Researcher: The target is uncultured bacterium extrachromosomal DNA RGI00923: MIFLYYLSHEIYVNTQNSILCDKIYYLNKIMNGVDLFYAIELPQKFGAEHPLGSVMGRAKYSEGFFFYQGCTVGGTVGKNAKIYYPVLGENVQMFANSSILGRCKVGDNVKIGAGALVKNEDIPSDSIVFGQSPNLIIKHIK

The starting nanobody, numbered sequentially along its chain, is: DVQLVESGGGLVQPGGSLRLSCAASESADEFYPMAWYRQGPGEQRELVAVITPLDRLNYADSVKGRFTISRDNAKNMVYLLMSNLRPEDTAVYYCNRLNESPWGQGTQVTVSS

Structure prediction before any mutation:
């Protein structure tokens, strides 16, 4: 999973060979059941546990990003067809079937609890999040 | 849709310097790799420099050590600082999101004694 993403991303950044990038991206989807598009930029240190069904879309990711199965990161369409994307701080962990969508500023050392949906809402650093926007339960952790 | 307008081109002597600017209509470009391209007379457009959302940089071999790409997200600007210019750097320079279209009009750089 990780190798095929980095291979496709390095080809994307260094060449204009979009056909080869597309092939590697689709291979990763078929072999590993993940959607890691080659144009997104994941950090040098990221990890996953059982990442089946996860989609890592356009966002600003940071070091220490970690995700489980069925997770989604992506943009939302706002007014005038403008797309808003998440900004993730360092050491963000996404537990099973959690989502971060749209205009979200997520701080450092944040855990997105299993099944949680964060949509168009900011999360302070050092937090664990449960529930669904706009009715999130946000707890401080040390 | 984002619009990108190139500027800063001109006539310069060999060994000279120029700074090209790329003005974006919105800040969404901080989530995209941004690139400078150039097209010389009768040539295909070639990739010159890339800057990624995490500020990773990549350059064509022909410009390494002479050109520097940078950006200012607060101003929605991407720059190309060109130093030690050579006649073979003569081209129309374009800025865009990496591997995307359409293209702007570009800015002409001419290096001639």
């Amino acid at each position: 999973m990780i190798f095929l993403y980095y291979l496709s991303h390095e080809i994307y950044v260094n060449t204009q060979n979009s056909i080869l990038c597309d092939k590697i991206y689709y291979l990763n989807k078929i072999m590993n059941g993940v959607d890691l598009f080659y144009a997104i930029e994941l950090p040098q240190k990221f990890g996953a546990e059982h990442p089946l069904g996860s989609v890592m879309g356009r966002a600003k990711y940071s070091e220490g990003f970690f995700f489980y199965q069925g997770c989604t990161v992506g943009g939302t369409v706002g007014k005038n067809a403008k797309i808003y994307y998440p900004v993730l701080g360092e050491n963000v962990q996404m537990f099973a079937n959690s989502s971060i969508l749209g205009r979200c500023k997520v701080g450092d050392n944040v855990k997105i609890g299993a099944g949680a949906l964060v949509k168009n809402e900011d999360i302070p650093s050092d937090s664990i999040v449960f529930g669904q926007s706009p009715n999130l339960i946000i707890k401080h952790i040390k | 849709d984002v619009q990108l307008v190139e500027s800063g081109g001109g006539l310069v002597q060999p060994g000279g310097s120029l700074r090209l600017s790329c003005a974006a209509s919105e800040s969404a470009d901080e989530f995209y790799p941004m690139a400078w391209y150039r097209q010389g007379p009768g040539e295909q457009r070639e990739l010159v420099a890339v800057i990624t959302p995490l500020d990773r940089l990549n350059y064509a071999d022909s410009v390494k050590g002479r050109f520097t790409i940078s950006r200012d997200n607060a101003k929605n600007m991407v720059y190309l600082l060109m130093s030690n210019l050579r006649p073979e750097d003569t081209a129309v320079y374009y800025c865009n999101r990496l591997n995307e279209s359409p293209w702007g009009q570009g800015t002409q750089v001419t290096v001639s004694s």

Modeller: All structures and outcomes here come from computation, not experiment.

Researcher: The first round mutates the binder's leucine 54 to arginine, in CDR2. The leucine lies against the target's Glu41 and hydrogen-bonds to it through the backbone. What happens?

Modeller: Predicted binding is about unchanged, so the starting design stays. Arginine keeps those contacts and adds packing with the target's Pro43, a hydrogen bond to Tyr61's backbone and a salt bridge with Glu63. The cost of desolvating and ordering a long, charged side chain may offset them.

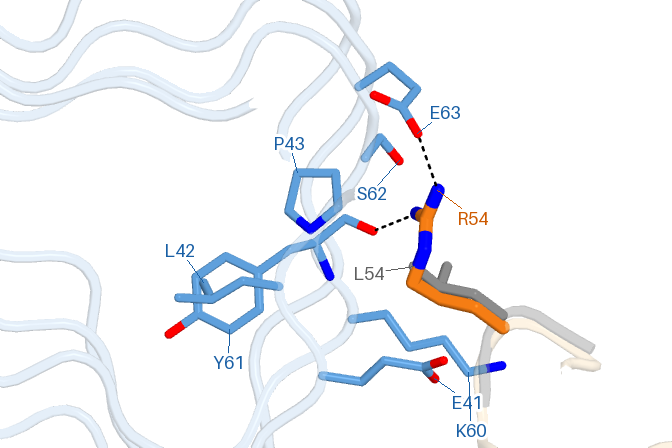
Leucine 54 to arginine near the target's Glu41, Tyr61 and Glu63, with the old side chain gray, the new one orange and target residues blue. The close-ups each come from a single predicted structure, whose polar contacts are dashed; some don't hold up in repeat predictions, and the text doesn't count them.

Researcher: What about phenylalanine 31 to tyrosine, in CDR1? Its ring sits among the target's Arg58, Ala59, Lys60, Tyr85 and Val87, with a backbone hydrogen bond to Arg58.

Modeller: That is a predicted loss. The ring keeps its neighbours, but the backbone bond goes, as does the binder's Tyr32 hydrogen bond to the target's Tyr85. The added hydroxyl may sit awkwardly there.

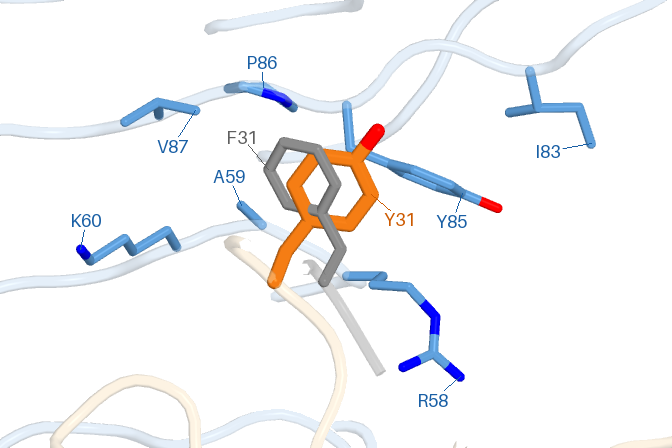
Phenylalanine 31 to tyrosine among the target's Arg58, Lys60, Tyr85 and Val87.

Researcher: Suppose leucine 54 to arginine comes with leucine 98 to lysine. Leu98, in CDR3, rests on the target's Tyr12 and Val13 and makes a backbone hydrogen bond to Tyr12.

Modeller: The pair is more likely to bind, by the model, and becomes the best design so far. Arg54 makes the same contacts as before. Lys98 preserves leucine's and adds hydrogen bonds to the target's backbone at Tyr12 and Thr15, while the binder's Glu100 gains a salt bridge with the target's Arg58. Since arginine alone makes little difference, lysine probably matters, though it may need its partner.

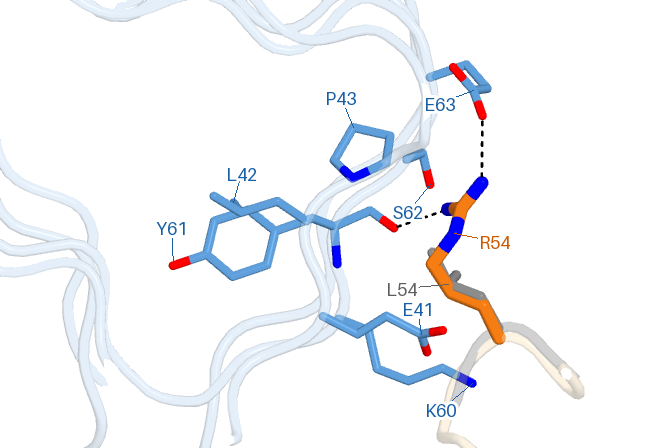
Leucine 54 to arginine beside the target's Glu41, Pro43, Tyr61 and Glu63.

Researcher: With both carried forward, how does phenylalanine 31 to tyrosine fare, in the same patch around the target's Tyr85?

Modeller: It is again predicted to be damaging. This time tyrosine retains all of phenylalanine's contacts, including the backbone bond, so the contacts don't explain the loss.

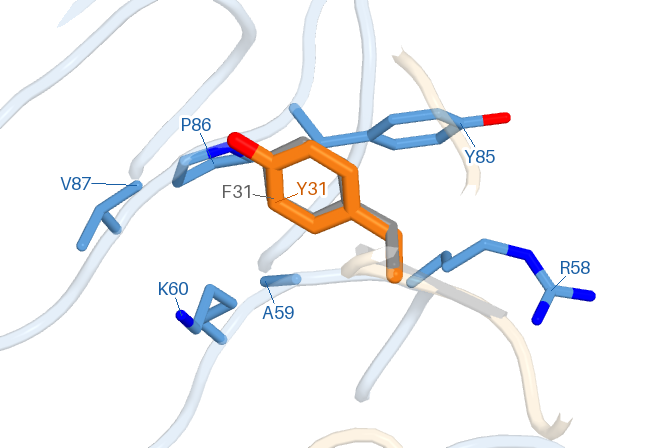
Phenylalanine 31 to tyrosine near the target's Arg58, Tyr85 and Val87.

Researcher: And arginine 54 to tyrosine? The arginine touches the target's Glu41, Pro43, Tyr61 and Glu63.

Modeller: The model gives a large loss. Tyrosine lies against Glu41, Pro43 and Tyr61 and bonds to the backbone of Tyr61 and Ser62, but gives up the Glu63 salt bridge and the backbone bond to Glu41. Leucine manages without that salt bridge, so the bulky ring disturbing the backbone bond may be the greater problem.

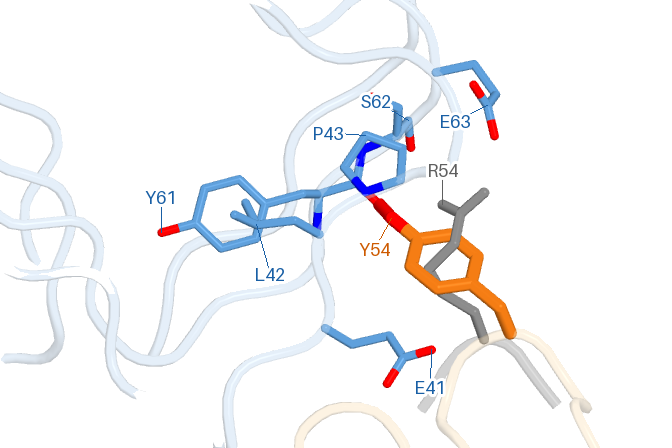
Arginine 54 to tyrosine by the target's Glu41, Tyr61, Ser62 and Glu63.

Researcher: In CDR1, Tyr32 leans on the target's Arg58 and hydrogen-bonds to its Tyr85. What does tyrosine 32 to leucine do?

Modeller: It makes the design less likely to bind, by the model. Leucine touches the target's Ala39 and Arg58 but has no hydroxyl for Tyr85. The binder's Phe31 also loses its backbone bond, and its Arg97 ends up near the target's like-charged Arg58. Tyrosine seems to help position the loop.

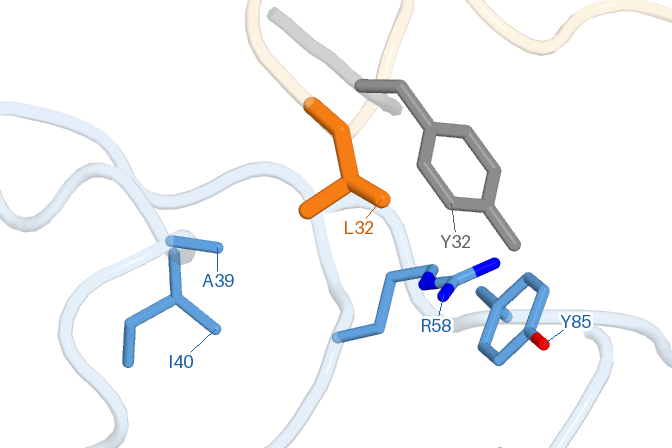
Tyrosine 32 to leucine near the target's Ala39, Arg58 and Tyr85.

Researcher: The binder's Asn58, in CDR2, touches and hydrogen-bonds to the target's Asn14. How about asparagine 58 to leucine?

Modeller: That brings a predicted gain, and Leu58 joins the best design so far. It gives up the hydrogen bond and settles against the target's Val13. Covering that hydrophobic side chain may be worth more here than a polar bond that water can replace.

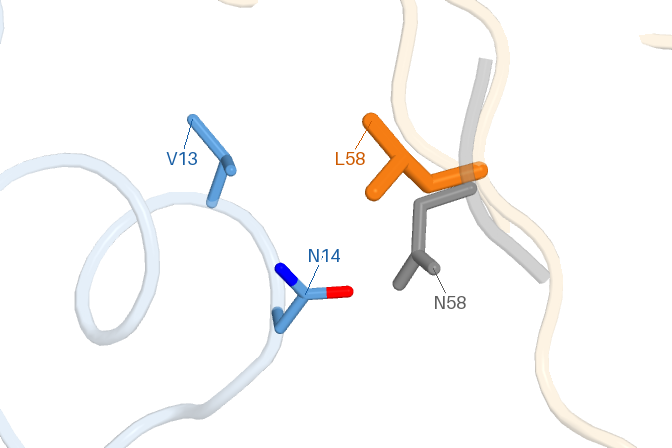
Asparagine 58 to leucine beside the target's Val13 and Asn14.

Researcher: Glu30, in the binder's CDR1, now lies along the target's Lys60 and forms a salt bridge with it. What follows from glutamate 30 to aspartate?

Modeller: A predicted loss. Aspartate has the same charge but is one carbon shorter and hardly reaches Lys60, so length probably matters. The hydrogen bond from the binder's Ser27 to the target's Lys82 and Lys98's backbone bond to the target's Tyr12 also disappear.

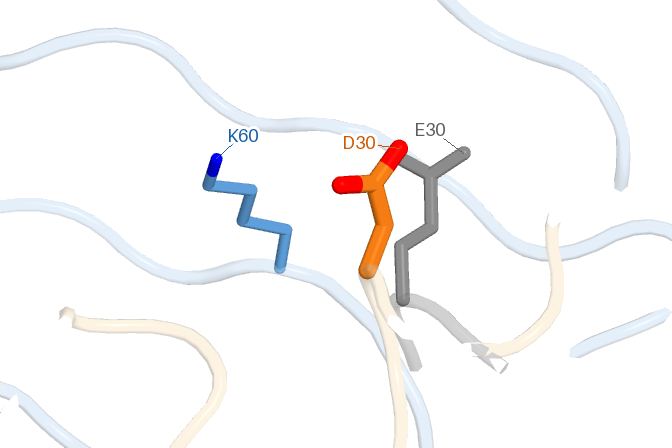
Glutamate 30 to aspartate next to the target's Lys60.

Researcher: What about tyrosine 32 to lysine, replacing the ring that contacts the target's Arg58 and Tyr85?

Modeller: This is predicted to be severely damaging. Lysine loses the Tyr85 bond and puts a positive charge beside Arg58, and the binder's Glu30 lets go of the target's Lys60. Repulsion could explain why it fares worse than leucine.

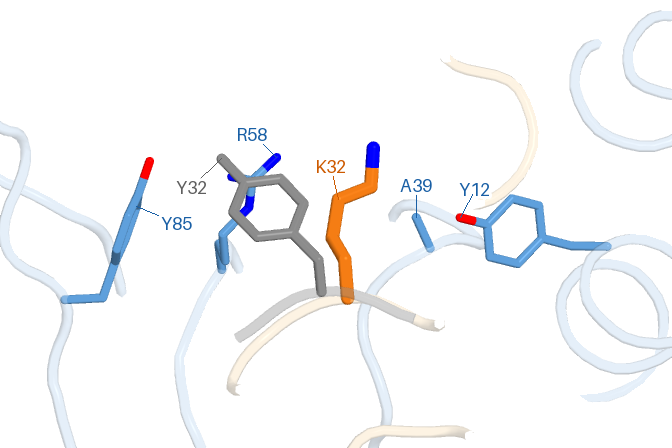
Tyrosine 32 to lysine near the target's Arg58 and Tyr85.

Researcher: Pro53, in the binder's CDR2, rests against the target's Glu41. How does proline 53 to tyrosine come out?

Modeller: It is far less likely to bind, by the model, which cannot place the binder reliably. There are no new contacts to interpret, but proline may hold the loop in shape, or tyrosine may simply be too large.

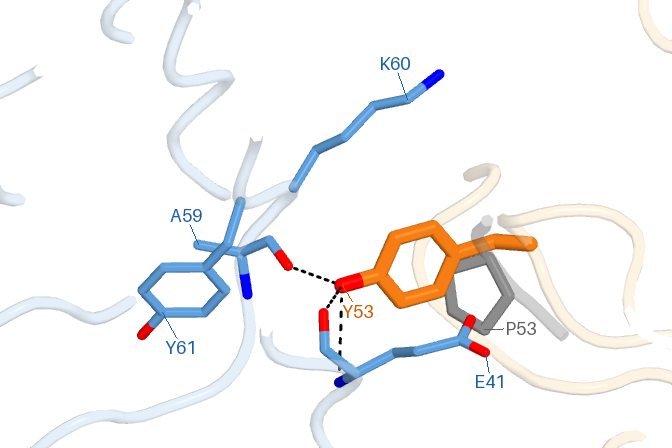
Proline 53 to tyrosine near the target's Glu41, Lys60 and Tyr61.

Researcher: Take tyrosine 32 to arginine, again at the contact with the target's Arg58 and Tyr85.

Modeller: The predicted loss is large. Arginine touches Ala39 and Arg58 on the target but makes no bond to Tyr85, and the binder's framework loses contacts with the target's Thr15 and Gln16. As with lysine, a positive charge beside Arg58 is the likely trouble.

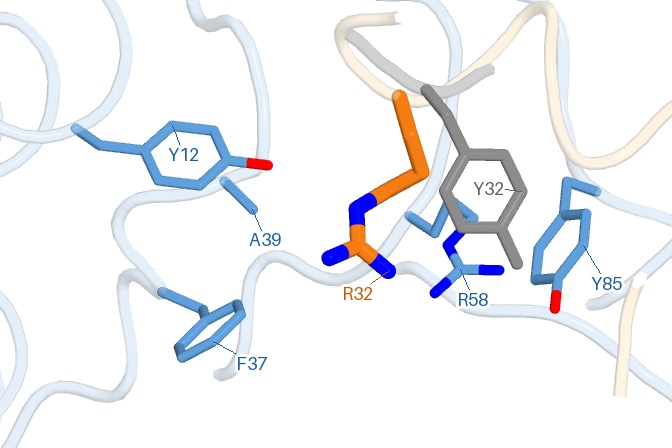
Tyrosine 32 to arginine by the target's Ala39, Arg58 and Tyr85.

Researcher: Next door, the binder's Pro33 sits against the target's Tyr12. What does proline 33 to serine do?

Modeller: It is predicted to be advantageous and is kept in the best design so far. Serine only grazes Tyr12. The binder's Leu58 gains contact with the target's Asn14, while its Ser27 and Glu100 lose hydrogen bonds. These contacts don't clearly explain the gain; perhaps a small, less rigid residue lets the loop settle.

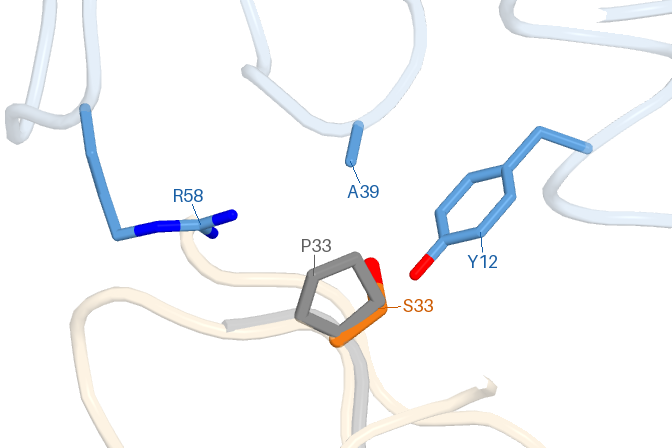
Proline 33 to serine near the target's Tyr12, Ala39 and Arg58.

Researcher: With Ser33 in place, what of phenylalanine 31 to tyrosine? The ring still spans the target's Arg58, Ala59, Lys60, Tyr85 and Val87.

Modeller: Here it is predicted to be tolerated, with no real gain, so Phe31 stays. Tyrosine makes the same contacts. The hydroxyl apparently adds nothing, and whether it costs anything seems to depend on the rest of the binder.

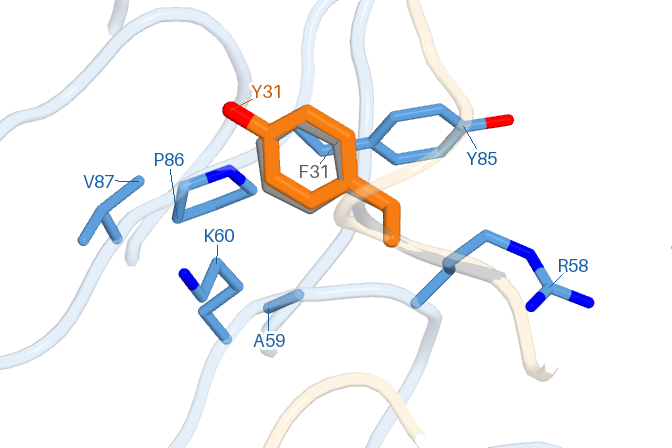
Phenylalanine 31 to tyrosine amid the target's Arg58, Ala59, Lys60, Tyr85 and Val87.

Researcher: Asn99, in the binder's CDR3, just brushes the target's Tyr12 and Ser18. And asparagine 99 to serine?

Modeller: The prediction hardly moves, and Asn99 is retained. Serine makes no lasting contact with the target, though the binder's Glu100 regains a hydrogen bond to the target's Tyr12. Position 99 probably contributes little directly.

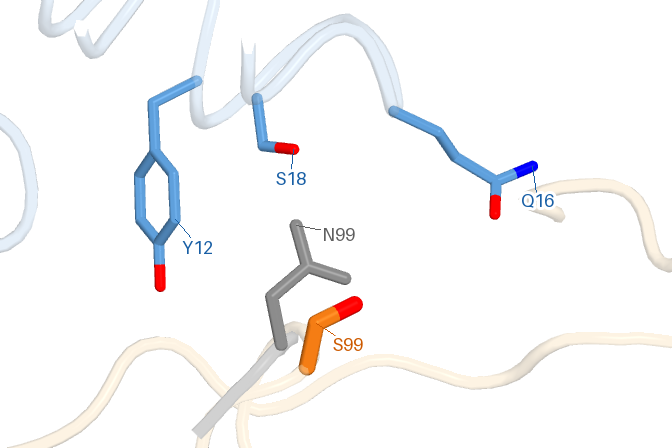
Asparagine 99 to serine near the target's Tyr12, Gln16 and Ser18.

Researcher: What happens with serine 33 to arginine, where the serine scarcely meets the target's Tyr12?

Modeller: A large predicted loss, with no dependable bound arrangement. Arginine may be too big for a spot that accommodates proline and serine, and its charge could be unwelcome near the target's Arg58.

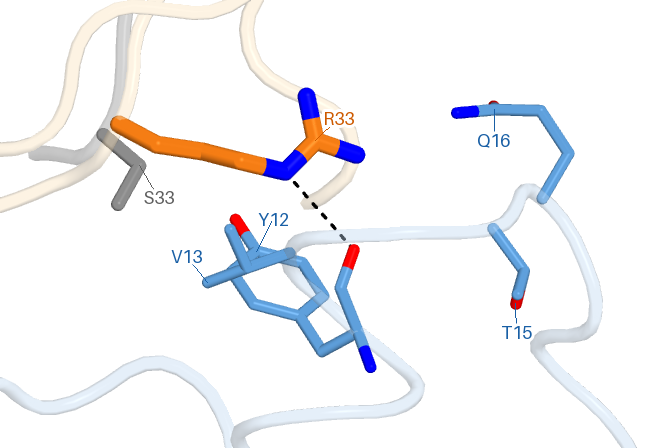
Serine 33 to arginine by the target's Tyr12, Val13, Thr15 and Gln16.

Researcher: Consider tyrosine 32 to histidine together with valine 50 to isoleucine. Tyr32 contacts the target's Arg58 and Tyr85, while Val50, in CDR2, is at the edge of the target's Val13.

Modeller: The combination is less likely to bind, by the model. Histidine touches and hydrogen-bonds to Arg58 but loses Tyr85, and isoleucine makes fuller contact with Val13. The other replacements of Tyr32 make histidine the suspect, but neither mutation appears alone.

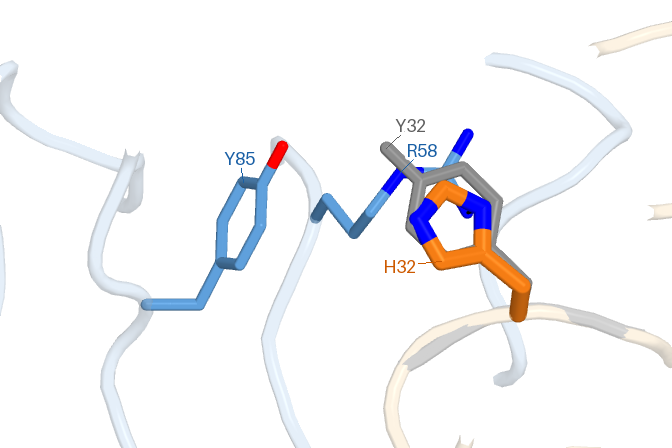
Tyrosine 32 to histidine beside the target's Arg58 and Tyr85.

Researcher: The binder's Leu58 now touches the target's Val13 and Asn14. What about reverting leucine 58 to asparagine?

Modeller: It is predicted to be neutral, so leucine stays. Asparagine touches only Asn14, but the binder's Thr52 picks up Val13, and its Ser33 and Asn99 close in on the target's Tyr12. These may compensate, suggesting that leucine's earlier advantage depends on its surroundings.

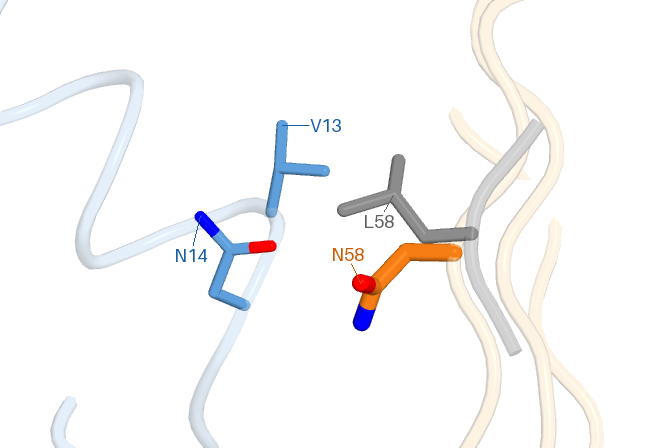
Leucine 58 to asparagine next to the target's Val13 and Asn14.

Researcher: Which design is best overall?

Modeller: The one combining proline 33 to serine, leucine 54 to arginine, asparagine 58 to leucine and leucine 98 to lysine. It is far more likely to bind than the start, by the model, and its interface is confidently predicted: DVQLVESGGGLVQPGGSLRLSCAASESADEFYSMAWYRQGPGEQRELVAVITPRDRLLYADSVKGRFTISRDNAKNMVYLLMSNLRPEDTAVYYCNRKNESPWGQGTQVTVSS

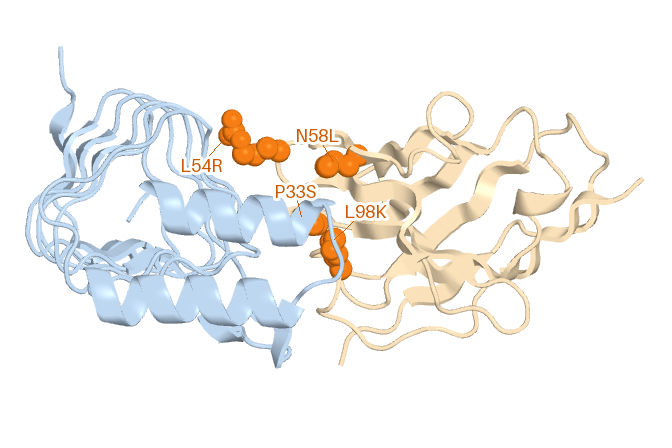
The whole final complex, with the target pale blue, the binder pale orange and the side chains that differ from the start as orange spheres.

Researcher: So what does this target want from a binder?

Modeller: In CDR1, the predictions favor a glutamate at 30 long enough to reach the target's Lys60, phenylalanine at 31 for the patch around its Tyr85 and Val87, tyrosine at 32 to bond with Tyr85, and a small serine at 33.

In CDR2, they favor keeping Pro53 and the backbone bond from position 54 to the target's Glu41. Arg54 also reaches the target's Glu63, though its predicted gain appears only alongside Lys98, which bonds to the target's backbone at Tyr12 and Thr15. Leucine at 58 covers the target's Val13, but asparagine does about as well once Ser33 is present. The binder's Thr52, Arg56 and Glu100 pair with the target's Glu41, Glu10 and Arg58, respectively, although no round varies them.

The predictions argue against shortening the acid at 30, placing arginine at 33 or tyrosine at 53 or 54, and replacing Tyr32, especially with a positive charge facing the target's Arg58.